Client: The target is a DUF2470 domain-containing protein from Microbacterium.

Target sequence: MTLHFEADVVHAVLAHLNDDHAEASRAIVHAFADATASDVSMVGLDGDGGDWEYTDAAGDVVHTRIPWPHEVTERDEVRDTFDALHARARERLGGRPHSR

Starting nanobody: EVQLLESGGGEVQPGGSLRLSCAASGFTFSKYVMSWYRQAPGKQREWVSTIDPEGKIEYAESVKGRFTISRDNAKNTLYLQMSSLRAEDTAVYYCATYIFLLIGGTEKLKQYWGQGTLVTVKP

This is the structural model for those sequences.
């Protein structure tokens, strides 16, 4: 059963992650959705995953959903779960870091 | 230090209007999501409305169409315009924000509350 967060919690997390951790969202989308993505922003989340929007190589806005590595059962876990997903993204991307 | 101070509460007749204000300090107001909550006697505190830094707004179903949230980033002030007030709107109203703080090397989401302002809608 998916845990859903209160609207203000979702808004606060999205605002913070988009403002202070935009590079992590870009890495996550590059690793798990589209390596050519630009203008990446996080637009939603729940206990099972996060939702991002980005612009693809054709210039279209795309919505993508990427599951968390582990189910979130309390809202205090969201920040750590985001970090875990980002770490997995870095591992997937960083095998050959010279392309940046 | 984060400080939130609500004002504008009082007594009002059913169908009346009030405007609540929340003066904020100790953080970059324009960067943070701001919310109103309320707590009626003997009940749990409930969410009322939220406005994000970009101006995106959400309302609880019980107040939609009657309450309007707004913010003035130049004055570091959050507002709640209440209209068509009903007896069930009687409560202490609180403004709130969520701020990520670095605690022990990890960012933790901390909620801050004001002291509240009482709204009484006469029967």
């Amino acid at each position: 059963m998916t845990l859903h967060f209160e609207a203000d919690v979702v808004h606060a997390v999205l605002a913070h992650l988009n403002d202070d951790h935009a590079e992590a969202s870009r890495a996550i989308v590059h690793a798990f959705a589209d390596a050519t993505a630009s203008d990446v922003s996080m637009v939603g989340l729940d206990g099972d995953g996060g939702d991002w929007e980005y612009t693809d190589a054709a210039g279209d806005v795309v919505h993508t959903r990427i599951p968390w590595p582990h189910e979130v059962t309390e809202r205090d876990e969201v920040r750590d779960t985001f970090d875990a997903l980002h770490a997995r993204a870095r591992e997937r991307l960083g095998g050959r870091p010279h392309s940046r | 230090e984060v400080q939130l101070l609500e004002s504008g509460g009082g007594e009002v007749q059913p169908g009346g209007s009030l405007r609540l204000s929340c003066a904020a300090s100790g953080f970059t107001f324009s960067k943070y999501v701001m919310s109103w909550y309320r707590q009626a006697p003997g009940k749990q505190r409930e969410w009322v409305s939220t406005i994000d830094p970009e101006g995106k707004i959400e309302y609880a179903e019980s107040v939609k169409g009657r309450f309007t949230i707004s913010r003035d980033n130049a004055k570091n002030t959050l507002y709640l315009q209440m209209s068509s007030l009903r007896a069930e709107d009687t409560a202490v109203y609180y403004c709130a924000t969520y701020i990520f703080l670095l605690i022990g090397g990890t960012e933790k989401l901390k909620q801050y509350w004001g002291q509240g302002t009482l709204v009484t809608v006469k029967p």

Consultant: Every structure and effect here is computationally predicted, and no binding has been measured.

Client: Numbering sequentially along each chain, the first step changes the binder by K56N and L109V. What happens?

Consultant: Predicted affinity decreases, so the starting design stays. K56 originally rests against target H11, and L109 grazes target V9 and V13. The variant cannot be placed reliably, so its contacts offer no explanation.

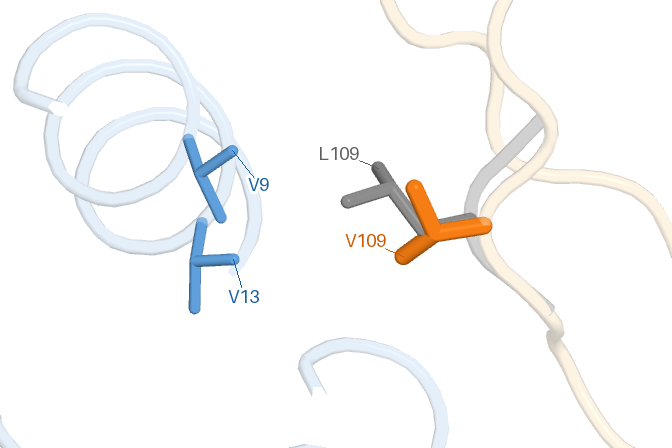
L109V near target V9 and V13, with the old side chain gray, the new one orange and target residues blue. The close-ups each come from a single predicted structure, whose polar contacts are dashed; the text follows the consensus of the predictions, so the two can differ.

Client: What about V33L with E107D?

Consultant: This pair is predicted to bind more weakly. V33 sits against target H11 and A12, while E107 hydrogen-bonds to target H16 and H21 and forms a salt bridge with R79. A shorter acid might reach these less comfortably, but the new pose is too uncertain to tell.

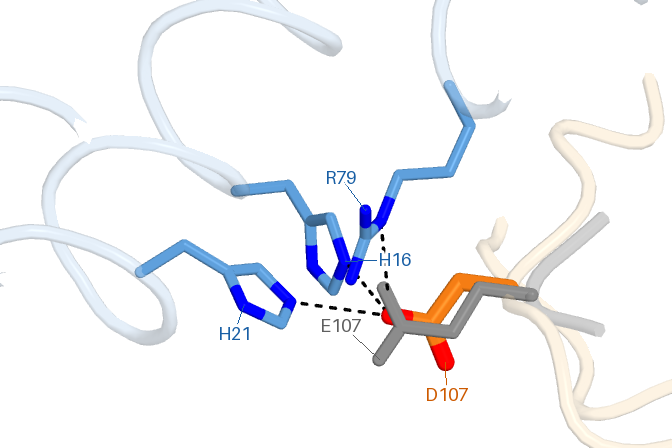
E107D with target H16, H21 and R79.

Client: And Y98L, in CDR3?

Consultant: Predicted affinity increases greatly, making this the best design so far. Leucine keeps tyrosine's packing against the target's helical residues D8, V9 and A12, but gives up the hydrogen bond to target R75. Binder W47 now meets target E6, and binder E58 meets target A7, suggesting that the smaller side chain lets the surfaces settle together.

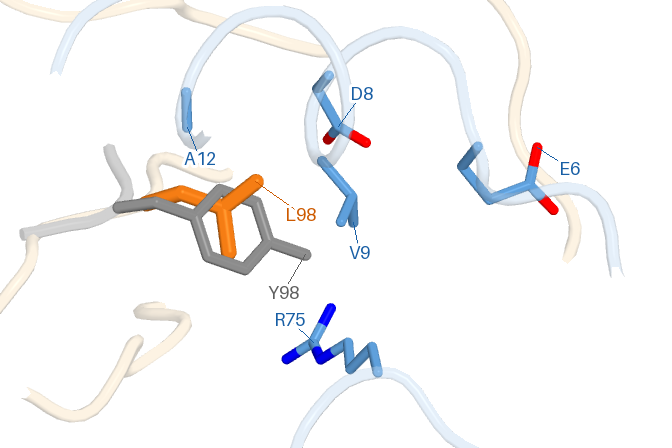
Y98L among target E6, D8, V9, A12 and R75.

Client: With L98 carried forward, what do F100H and L109W do?

Consultant: They make predicted binding much weaker. In CDR3, F100 lies against target V13 and H16, and L109 skims target V9, A12 and V13. A more polar ring or a bulky tryptophan could disturb this largely nonpolar patch, though there is no dependable pose to confirm it.

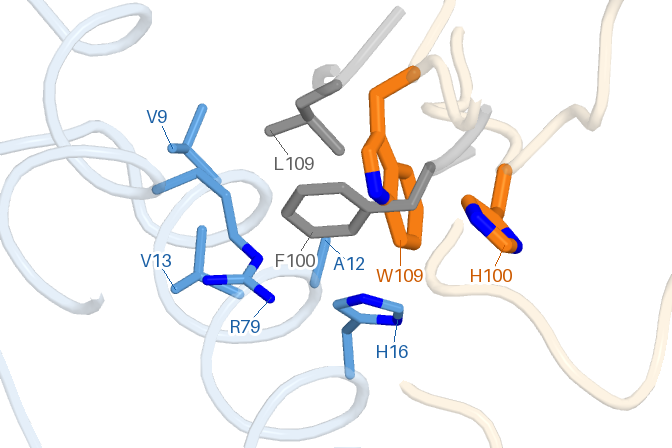
L109W and F100H laid onto the earlier design's pose, with target V9, A12, V13, H16 and R79.

Client: How does S35R fare in CDR1?

Consultant: Predicted affinity decreases sharply. Serine's hydrogen bond to target D8 becomes a salt bridge, and the binder shifts. Its K31 and Y32 gain contacts around target A12, A15 and D19, but its framework residues Y37 and W47 lose target D8 and E6, respectively. Here, making room for the long arginine apparently costs more than it returns.

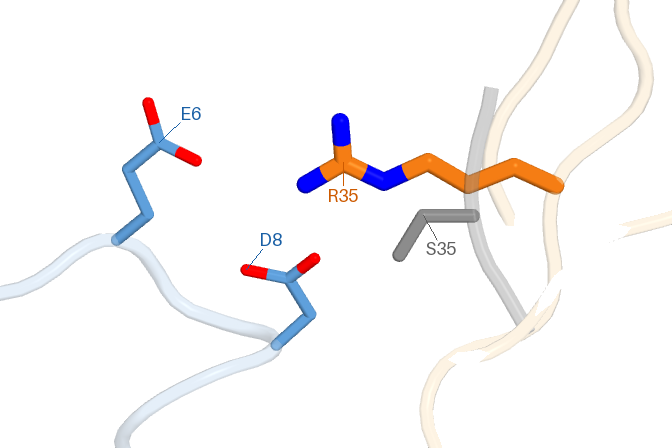
S35R beside target E6 and D8.

Client: And S35R together with L109I?

Consultant: That variant is predicted to bind far more weakly. It replaces the serine bonded to target D8 and reshapes a light contact with target V9, A12 and V13. Arginine may be displacing the binder again, but the new arrangement is unresolved.

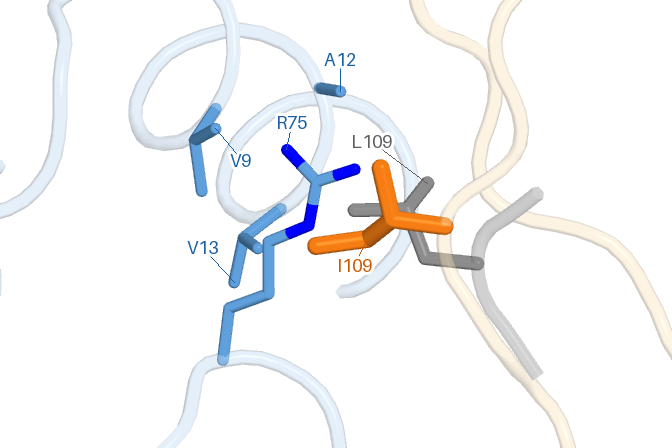
L109I near target V9, A12, V13 and R75.

Client: What follows from S35N and L98K?

Consultant: A large decrease in predicted affinity. Both original residues touch target D8, and L98 also covers target V9 and A12. Lysine might seem a match for the acid, yet burying its charge beside nonpolar residues could be costly. Without a trustworthy pose, neither change can be singled out.

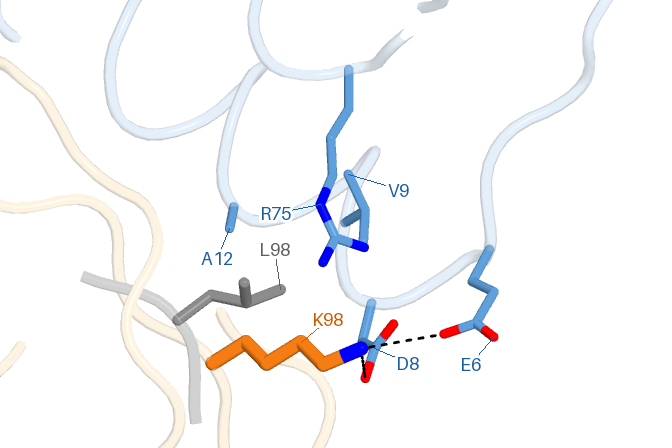
L98K with target E6, D8, V9, A12 and R75.

Client: The next step combines D52T and I99M.

Consultant: It is predicted to bind more tightly, and both changes are kept. Position 52 in CDR2 leans on target H11 before and after, while position 99 in CDR3 has no lasting target contact either way. Removing a charge or adjusting a loop might help, but the contacts do not explain the gain.

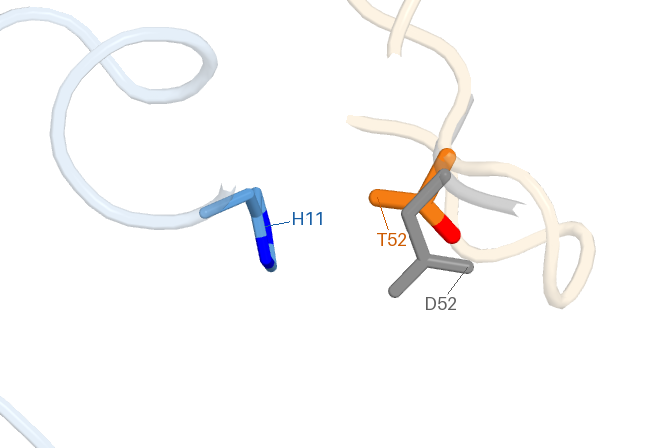
D52T beside target H11.

Client: What about T50D, F100V and E107D on that design?

Consultant: Modelled affinity falls steeply. Position 50 loses its contact with target D8, V100 does not reach target R79 as phenylalanine does, and D107 loses target H21. The binder shifts, gaining CDR1 contacts but breaking the hydrogen bonds from its S35 and Y37 to target D8. Repulsion between the new D50 and that acid is one possible contributor.

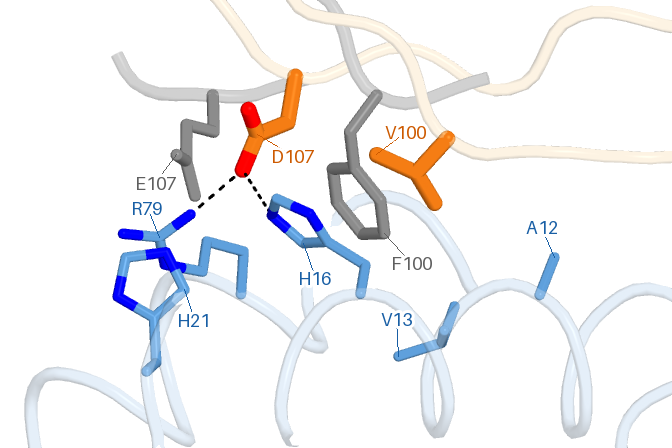
E107D and F100V with target A12, V13, H16, H21 and R79.

Client: And E107Y with Q111D?

Consultant: Binding is predicted to be much weaker. Tyrosine still lies against target H16 and R79, but lacks glutamate's hydrogen bonds to the histidines and its salt bridge. Binder position 111 trades a hydrogen bond for a salt bridge with target R75, which apparently cannot make up for losing that network.

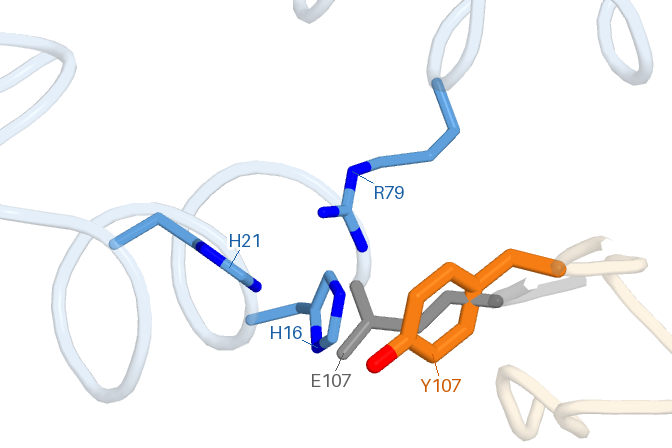
E107Y with target H16, H21 and R79.

Client: How do T52D and E107D compare?

Consultant: Computed affinity decreases. Position 52 returns to aspartate and still touches target H11. D107 keeps the hydrogen bonds and salt bridge, losing only its packing against target H21. Glutamate's extra reach may matter, although the restored charge at 52 could equally be responsible.

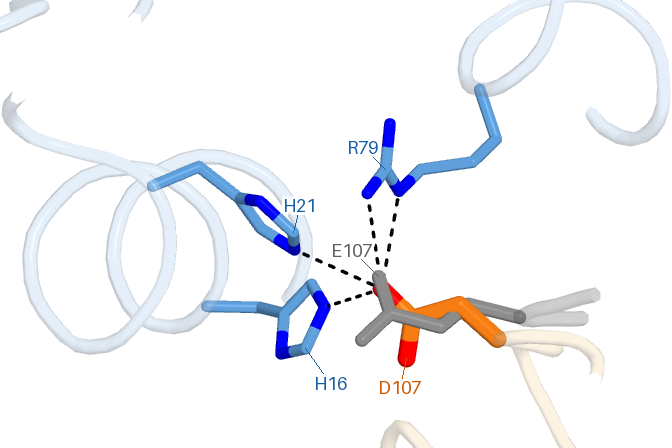
E107D beside target H16, H21 and R79.

Client: What do K56I, I57K and K110V do?

Consultant: Predicted affinity increases, and all three join the best design so far. In CDR2, position 56 gives up its contact with target H11, and none of the new side chains touches the target consistently. The benefit may be indirect, as the contacts do not account for it.

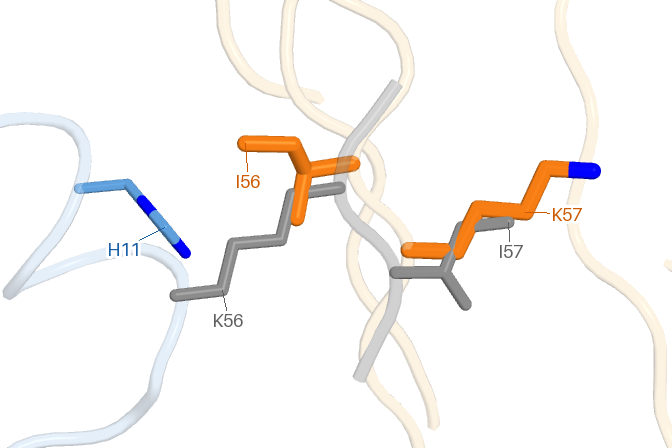
K56I and I57K with target H11.

Client: From there, what about T50Y and L98N?

Consultant: The pair is predicted to bind far more weakly. Y50 reaches target A7 and hydrogen-bonds to target H11, while binder E58 loses its own bond to that histidine and, like binder W47, leaves target A7. N98 only brushes the target's D8, V9 and A12. Crowding at 50 and poorer nonpolar packing at 98 are both plausible causes.

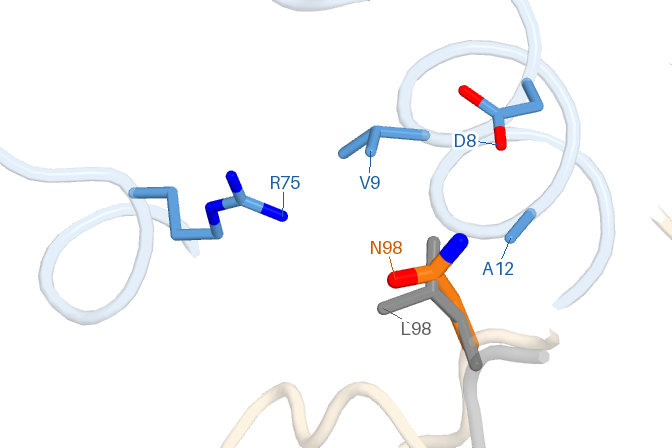
L98N with target D8, V9, A12 and R75.

Client: And V33H with L98I?

Consultant: Expected affinity drops a long way. In CDR1, position 33 moves its contact from target D8 to H11, while isoleucine touches the same target residues as leucine. Histidine's larger, polar ring or isoleucine's different branching might fit poorly, but this step does not separate them.

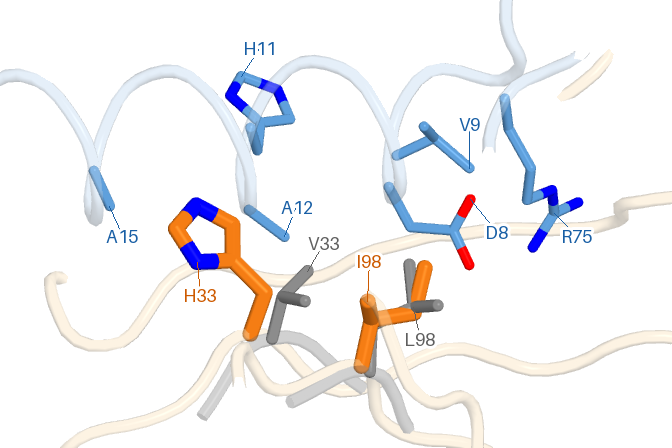
L98I and V33H among target D8, V9, H11, A12, A15 and R75.

Client: What does L98Y do in this design?

Consultant: It weakens predicted binding. Tyrosine regains its hydrogen bond to target R75, but binder Q111 loses its bond to that arginine, and binder W47 and E58 come away from target A7. This isolated reversal supports the idea that leucine's fit is worth more than tyrosine's hydrogen bond.

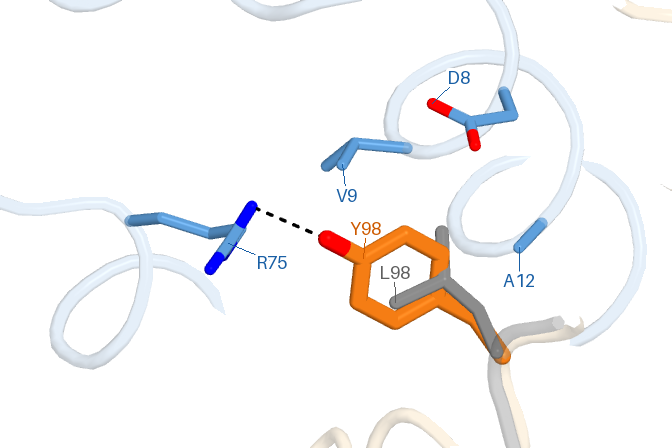
L98Y with target D8, V9, A12 and R75.

Client: How about E58D, in CDR2?

Consultant: Predicted affinity is essentially unchanged, and E58 stays. The shorter acid no longer packs against target H11, but still hydrogen-bonds to it and touches target A7, which seems to be enough.

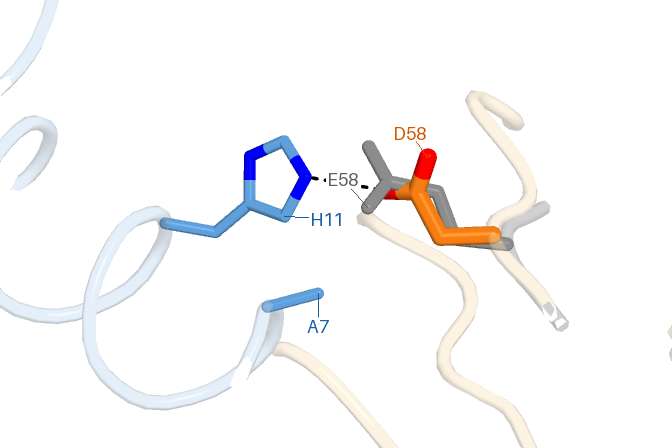
E58D beside target A7 and H11.

Client: What happens with S35R and T106R?

Consultant: The variant is predicted to bind more tightly and becomes the best design so far. R35 again pairs with target D8 in a shifted pose, at the expense of binder Y37 and W47 contacts. Binder T28 and K31 engage target D19, and R106 forms a salt bridge with target D80, where threonine has no stable contact. That extra anchor may make the shift worthwhile. However, T106R never appears alone, and other positions have changed since the earlier S35R steps.

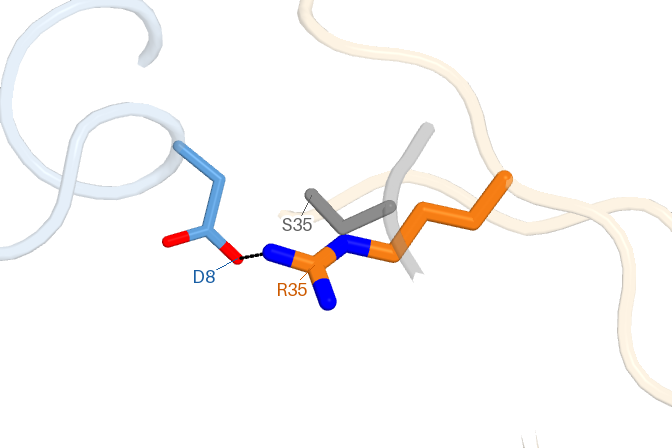
S35R beside target D8.

Client: Keeping both arginines, what do K31R, V33I and F100W do?

Consultant: Predicted affinity decreases greatly. R31 retains the salt bridge with target D19 but not the packing against it, I33 adds target A7, and W100 adds a hydrogen bond to the backbone of target A12. Each side chain is larger, so crowding is possible, but the contacts give no clear reason.

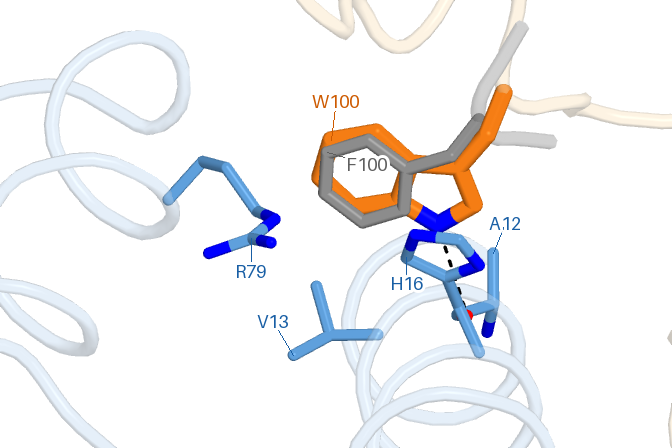
F100W with target A12, V13, H16 and R79.

Client: And Y32T with F100Y?

Consultant: Much weaker binding is predicted. T32 loses the ring's packing on target A12 and A15, while binder T28 loses its bond to target D19 and binder K31 leaves target A15. Y100 keeps phenylalanine's contacts and adds target A12. This points toward a loosened CDR1, although the added hydroxyl at 100 may also carry a cost.

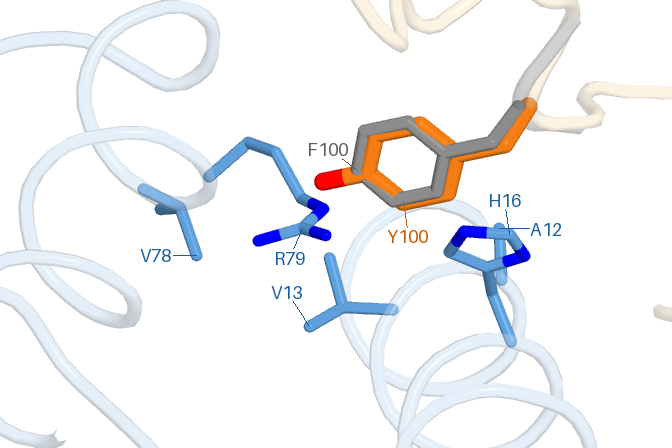
F100Y with target A12, V13, H16, V78 and R79.

Client: Which design is best overall?

Consultant: The one carrying S35R, D52T, K56I, I57K, Y98L, I99M, T106R and K110V. It is predicted to bind far more tightly than the start, with a confidently modelled interface.

Final sequence: EVQLLESGGGEVQPGGSLRLSCAASGFTFSKYVMRWYRQAPGKQREWVSTITPEGIKEYAESVKGRFTISRDNAKNTLYLQMSSLRAEDTAVYYCATLMFLLIGGREKLVQYWGQGTLVTVKP

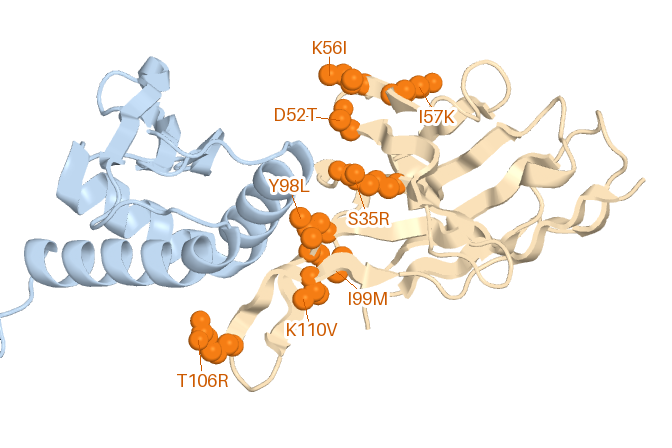
The whole final complex, with the target pale blue, the binder pale orange and side chains that differ from the start as orange spheres.

Client: So what does this target want from a binder?

Consultant: The predictions favor well-fitted nonpolar side chains against its helical surface, surrounded by complementary charges. The clearest preference is leucine over tyrosine at binder position 98, against target D8 and V9. Binder F100 covers target V13, H16 and R79, binder Y32 covers target A12 and A15, and the binder's compact V33 sits by target D8 and H11. Binder E107 has the charge and length to link target H16, H21 and R79. Support for these latter positions comes from combined changes, so it is less direct.

The target's acids D19, D8 and D80 are met by binder K31, R35 and R106, respectively. Arginine at 35 is favored only in the design that also has R106. Otherwise, the predictions prefer serine there, sharing target D8 with binder Y37.

They disfavor variants that put lysine or asparagine at binder position 98, replace F100, remove the ring at 32, enlarge V33, or shorten or neutralize E107. Above all, they caution against gaining a hydrogen bond or salt bridge at the cost of the surrounding fit.